The target is a stress responsive alpha/beta barrel protein from Lachnospiraceae.

Target sequence: MVKHIVLWKFQEQLDPQQRKEAGEKMREILEPLKEVIPGVISLRIETDSLDGSNRDVMLFGEYESEEALNNYAVHPAHVEAGKYVRSVTCERACFDYQVREG

Starting minibinder sequence: SERLRKLFNFVAEELREKGDGDELERRLEEARRRGELSMRKALQIAFEMLREADERERRERGESPSEYYYYN

Computed backbone of the complex, before any changes:
Amino acid sequence: MVKHIVLWKFQEQLDPQQRKEAGEKMREILEPLKEVIPGVISLRIETDSLDGSNRDVMLFGEYESEEALNNYAVHPAHVEAGKYVRSVTCERACFDYQVREG
Amino acid sequence: SERLRKLFNFVAEELREKGDGDELERRLEEARRRGELSMRKALQIAFEMLREADERERRERGESPSEYYYYN
């Protein structure tokens, strides 16, 4: 099992309402991909960061294997979603890791 | 489901912005006439059309690899 964690800030020009709408859109176009892309175990978007956070939005994903993560990355629905995400976010950070056995 | 319908609406709008809206409607209508249209089939059609559009765009760029493969 592979875990995939992505953190972003929203772009500075977005006001609070636009940030709320962007987070909702990201959830709408990313979370359902678990239902249509084989090998995706879970996908979750989190937008209600606590004040100590230095990012605004997180994606947490779980995949059956590194191959499944790669298949997710190149899937056309994910590629199109990525274009939207890049239009509303910046300062992307990512951490992928293999779950340790036992 | 409502979530899959919203995903389809997003993908369909992206195809329309690429100029592929009429072809999408033709393929959906063909599937409907064959009794094969479902939300999952509609998504399958739309995803295949997105692959075709990506190939077309890559040829127009002179075959540069897409540098935007970072995972969301």

All structures and binding effects described here come from computation rather than measurement.

## Candidate 1: N72->A

The edit N72->A shortens the binder's C-terminal side chain, and the modelled interface improves. Asparagine rests against target W8 and H78 and hydrogen-bonds to H78. Alanine gives up the side-chain contacts with H78, but nestles against target W8 and L30 and keeps the backbone hydrogen bonds to target H4, Y72 and H78.

Nearby, binder Y68, Y69 and Y70 gain contacts with target K83, V79 and A73, respectively. A small nonpolar end may let the whole tail settle more snugly. This candidate becomes the running best.

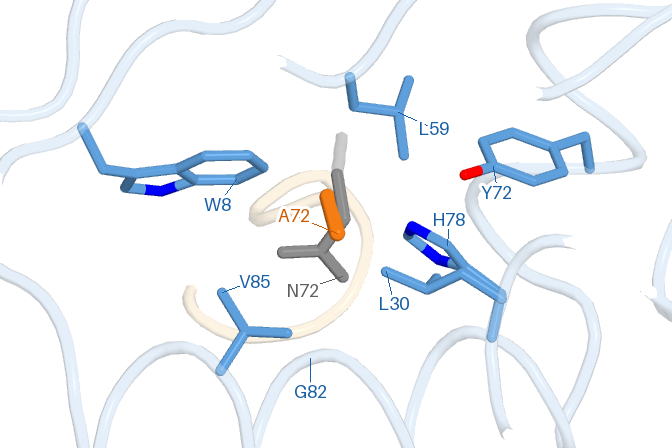
N72->A, with the old side chain in gray, the new one in orange, and target residues including W8, L30 and H78 in blue. In every panel, a dashed line is a polar contact in that particular model; a bond that most other predictions lack is treated as absent in the text.

## Candidate 2: R3->E

With R3->E in the binder's first helix, the modelled interface is about the same. Glutamate still touches target P32, but arginine's salt bridge to target E35 disappears, as does binder L4's contact with that residue. These contacts seem dispensable here. The running best keeps R3.

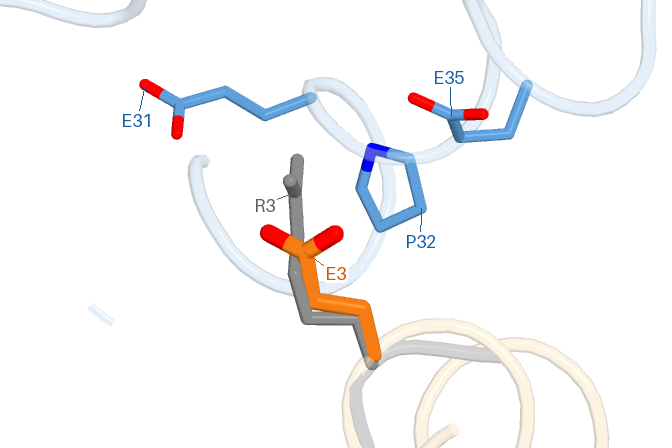
R3->E beside target E31, P32 and E35.

## Candidate 3: Y69->F

Y69->F removes a hydroxyl in the binder's fourth helix and leaves the modelled interface essentially unchanged. Both rings lie against target V74 and V79, and phenylalanine also reaches A73. The hydroxyl appears to add little on this nonpolar patch, and the edit is not kept.

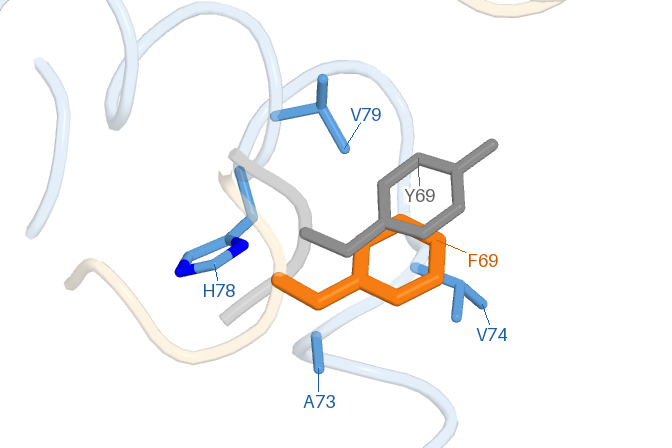
Y69->F with target A73, V74, H78 and V79.

## Candidate 4: E14->V

Back in the first helix, E14->V improves the modelled interface. The binder's glutamate sits against target E80, putting negative charges close together. Valine keeps the contact without the charge, so relief from repulsion is the likely explanation. The edit joins N72->A in the running best.

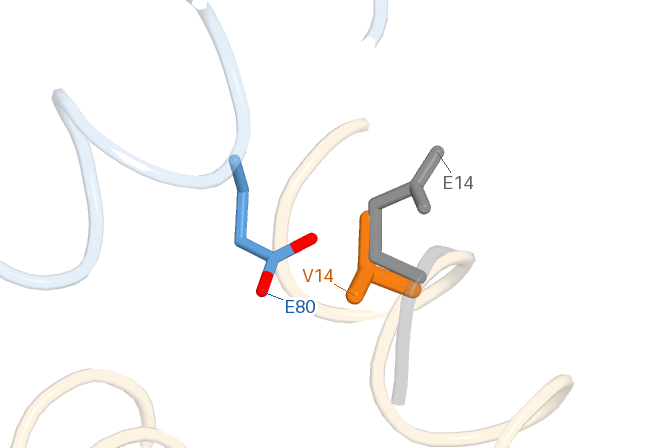
E14->V next to target E80.

## Candidate 5: R40->Y

After R40->Y in the binder's third helix, the modelled interface holds steady. Arginine donates a hydrogen bond to the backbone of target E35, whereas tyrosine leans on target V36. The exchange brings no clear benefit, so R40 stays.

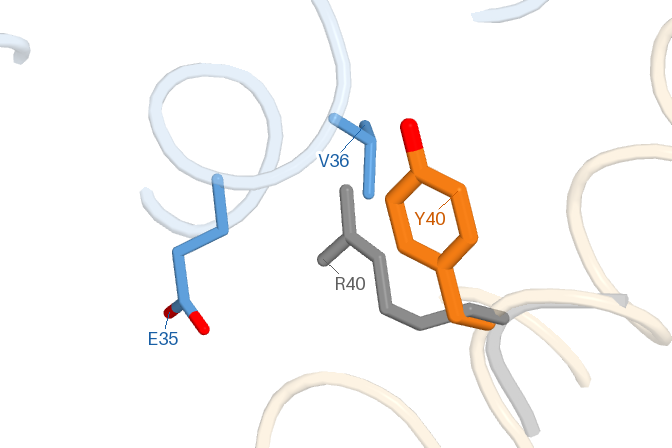
R40->Y alongside target E35 and V36.

## Candidate 6: S1->Y

S1->Y puts an aromatic ring at the binder's N terminus, and the modelled interface deteriorates. Serine only grazes target E35, and tyrosine finds no lasting contact with the target. So small a change in contacts does not readily explain the setback. The running best retains serine.

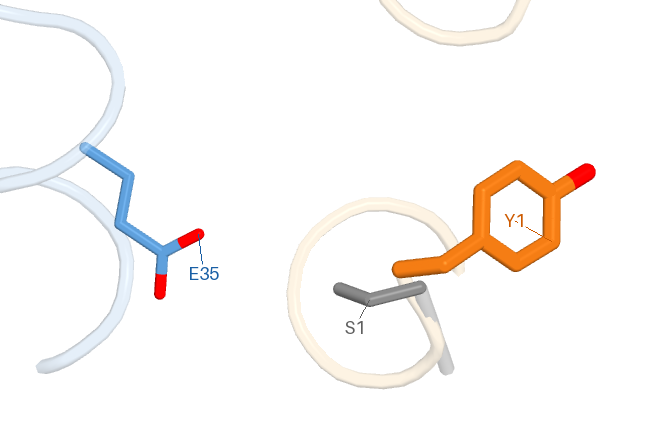
S1->Y shown with target E35.

## Candidate 7: Y69->V

Trading a ring for a short branched side chain, Y69->V makes little difference to the modelled interface. Valine keeps target V74, loses V79, and gains contact with A73 and a backbone hydrogen bond to H78. Binder Y71 also picks up a hydrogen bond to target W8. The gains may offset the loss, and Y69 remains.

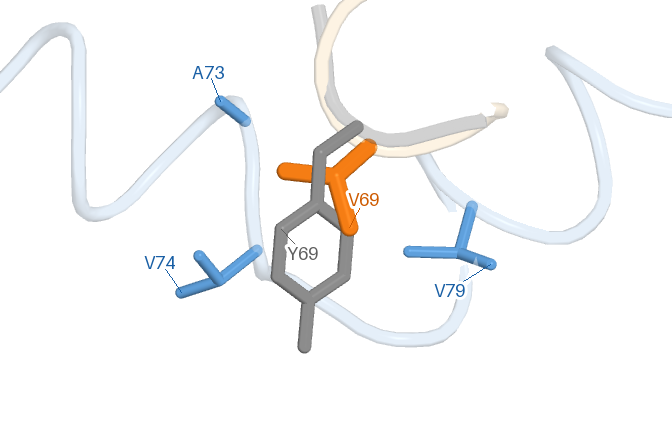
Y69->V near target A73, V74 and V79.

## Candidate 8: D54->H

With D54->H in the binder's third helix, the modelled interface improves. Aspartate has no consistent partner on the target, while histidine fits against target P76, V79 and E80 and hydrogen-bonds to E80. Its ring probably suits this mixed patch because it can cover nonpolar surface while donating a hydrogen bond to a carboxylate.

Elsewhere, binder R3 gains a salt bridge to target E31, binder P65 and Y68 meet target V79, and binder Y71 loses touch with target G82. The running best now carries H54 along with V14 and A72.

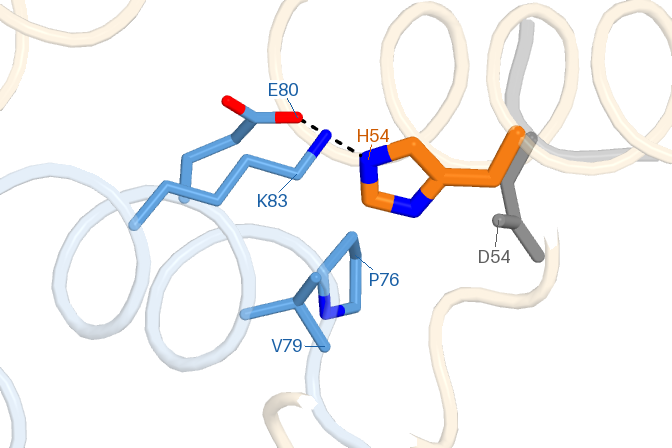
D54->H with target P76, V79, E80 and K83.

## Candidate 9: Y70->H

In the binder's tail, Y70->H leaves the modelled interface about level. Histidine loses tyrosine's contacts with target L69 and A73 and its hydrogen bond to target N70, while binder Y68 parts from target R86. The backbone hydrogen bond to target R92 survives and may matter more than the side chain. The edit is set aside.

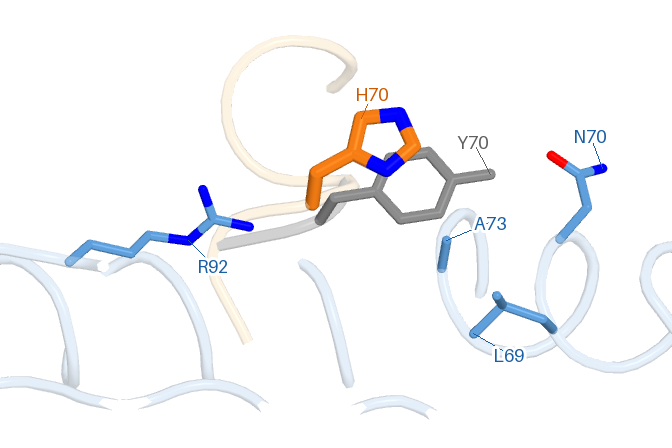
Y70->H among target L69, N70, A73 and R92.

## Candidate 10: Y71->F

One residue along, Y71->F has no clear effect on the modelled interface. Phenylalanine loses the hydrogen bond to target T89 and the contact with W8, but stays against target V85, R86 and R92, with its backbone bond to R92 intact. Both it and binder Y68 now touch target G82, which may compensate. Y71 stays.

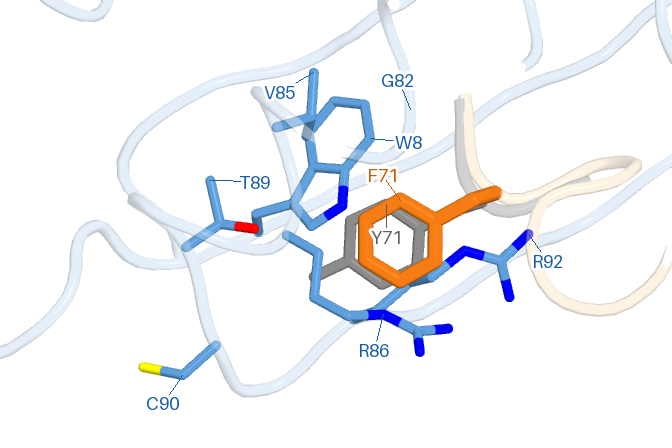
Y71->F with target residues including W8, G82, V85, T89 and R92.

## Candidate 11: R51->K

R51->K preserves a positive charge in the binder's third helix, and the modelled interface is much as before. Either side chain merely brushes target P76, so there seems little to gain or lose. The running best is unchanged.

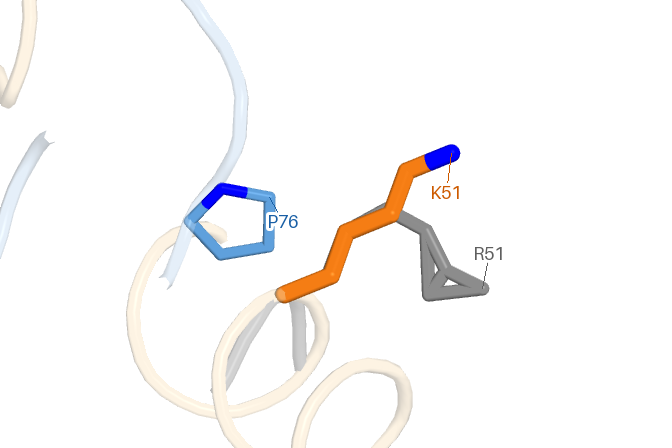
R51->K beside target P76.

## Candidate 12: P65->E

Following P65->E in the fourth helix, the modelled interface neither improves nor deteriorates appreciably. Glutamate touches target V79 as proline does, though binder Y68 loses its own contact there. The new charge finds no partner on the target, and proline is retained.

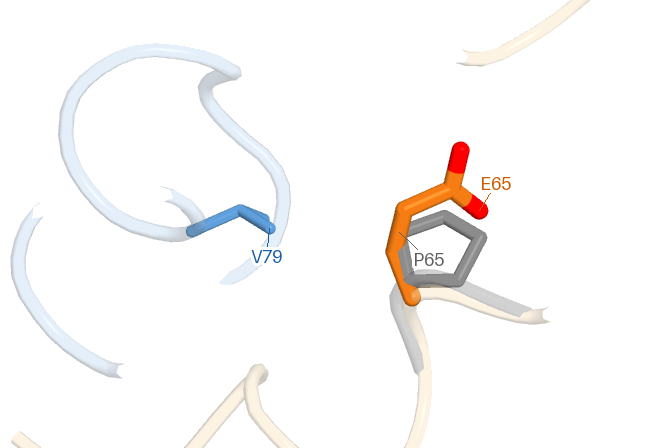
P65->E next to target V79.

## Candidate 13: R40->W

R40->W brings in a larger ring, with no real change in the modelled interface. Like tyrosine, tryptophan exchanges the hydrogen bond to the backbone of target E35 for contact with V36. Binder R3 also loses its salt bridge to target E31. Extra bulk appears to offer nothing, and the edit is dropped.

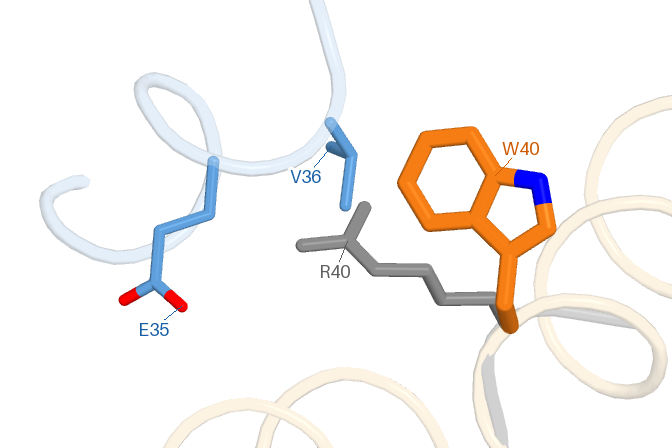
R40->W with target E35 and V36.

## Candidate 14: R40->H

At the same position, R40->H keeps the modelled interface roughly where it is. Histidine only skims target E35 and V36 and lacks arginine's hydrogen bond, suggesting that this bond contributes little. The running best keeps arginine.

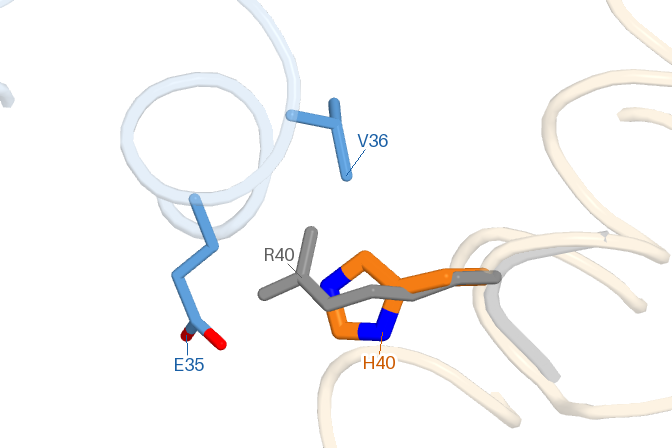
R40->H near target E35 and V36.

## Candidate 15: R40->E

R40->E reverses the charge, and the modelled interface again holds steady. The bond to the backbone of target E35 goes, and no stable contact replaces it. This is stronger evidence that binder position 40 bears little of the load. The edit is not carried forward.

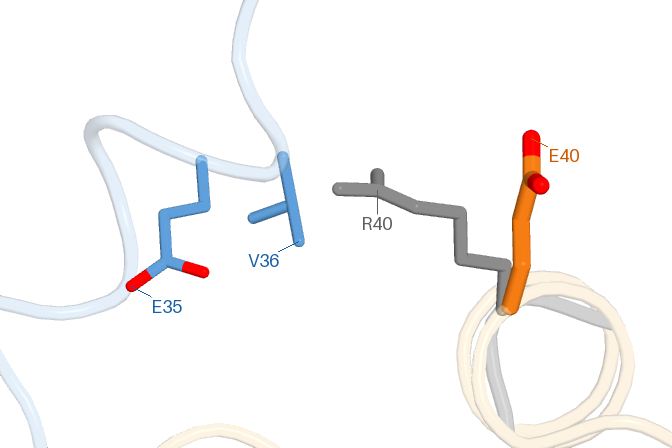
R40->E shown with target E35 and V36.

## Candidate 16: K6->V

In the binder's first helix, K6->V yields a modelled interface comparable to that of the running best. Lysine lies against target E28 without forming a salt bridge, and valine maintains the contact. The positive charge seems unnecessary, but with no gain, K6 stays.

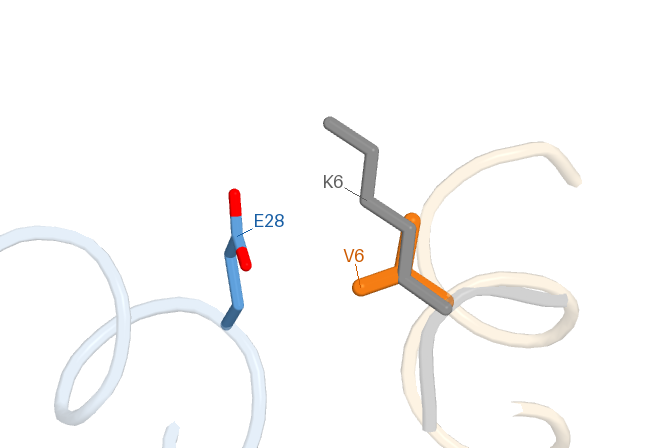
K6->V beside target E28.

## Candidate 17: R40->M

R40->M introduces a flexible nonpolar side chain, and the modelled interface is effectively unchanged. Methionine rests on target V36 instead of bonding to the backbone of E35. It fares like the other replacements here and is not adopted.

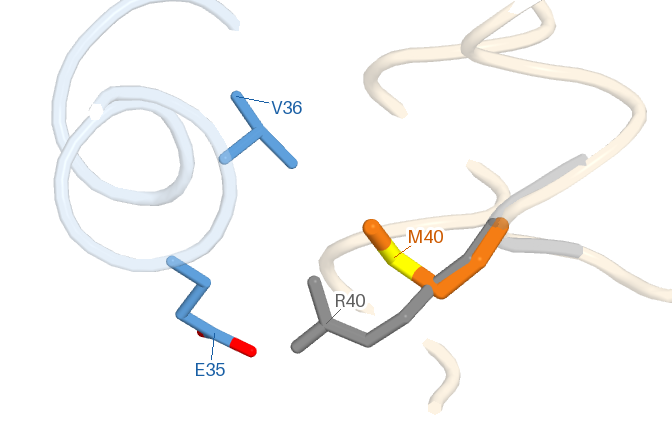
R40->M alongside target E35 and V36.

## The overall best design

Candidate 8, carrying E14->V/D54->H/N72->A, is the overall best. Its modelled interface is far better than the starting design's and is predicted with confidence.

Final sequence: SERLRKLFNFVAEVLREKGDGDELERRLEEARRRGELSMRKALQIAFEMLREAHERERRERGESPSEYYYYA

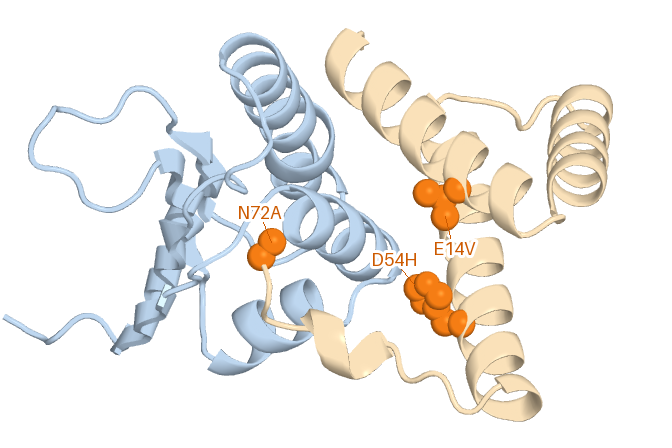
The whole final complex, with the target in pale blue, the binder in pale orange, and side chains that differ from the start as orange spheres.

## What this target wants

The predictions favor an uncharged side chain such as valine at binder position 14, facing target E80, and a histidine at 54 that bonds to E80 while covering target P76 and V79. At binder position 72 they favor a small nonpolar residue against target W8 and L30, with the tail's backbone bonded to target H4, Y72 and R92.

Hydrophobic binder residues L7, F10, F47 and L50 cover the target helices around I29, L33, V36, P76 and A77, and binder K18 and E67 form salt bridges with target E80 and R86, respectively. None of these is varied, so their importance is inferred from contacts alone.

Binder positions 3, 6, 40, 51, 65 and 69 to 71 tolerate the replacements tried, without predicted gain. The choices to avoid, according to the models, are acidic side chains at 14 and 54 near target E80, asparagine at the binder's C terminus, and tyrosine at its N terminus.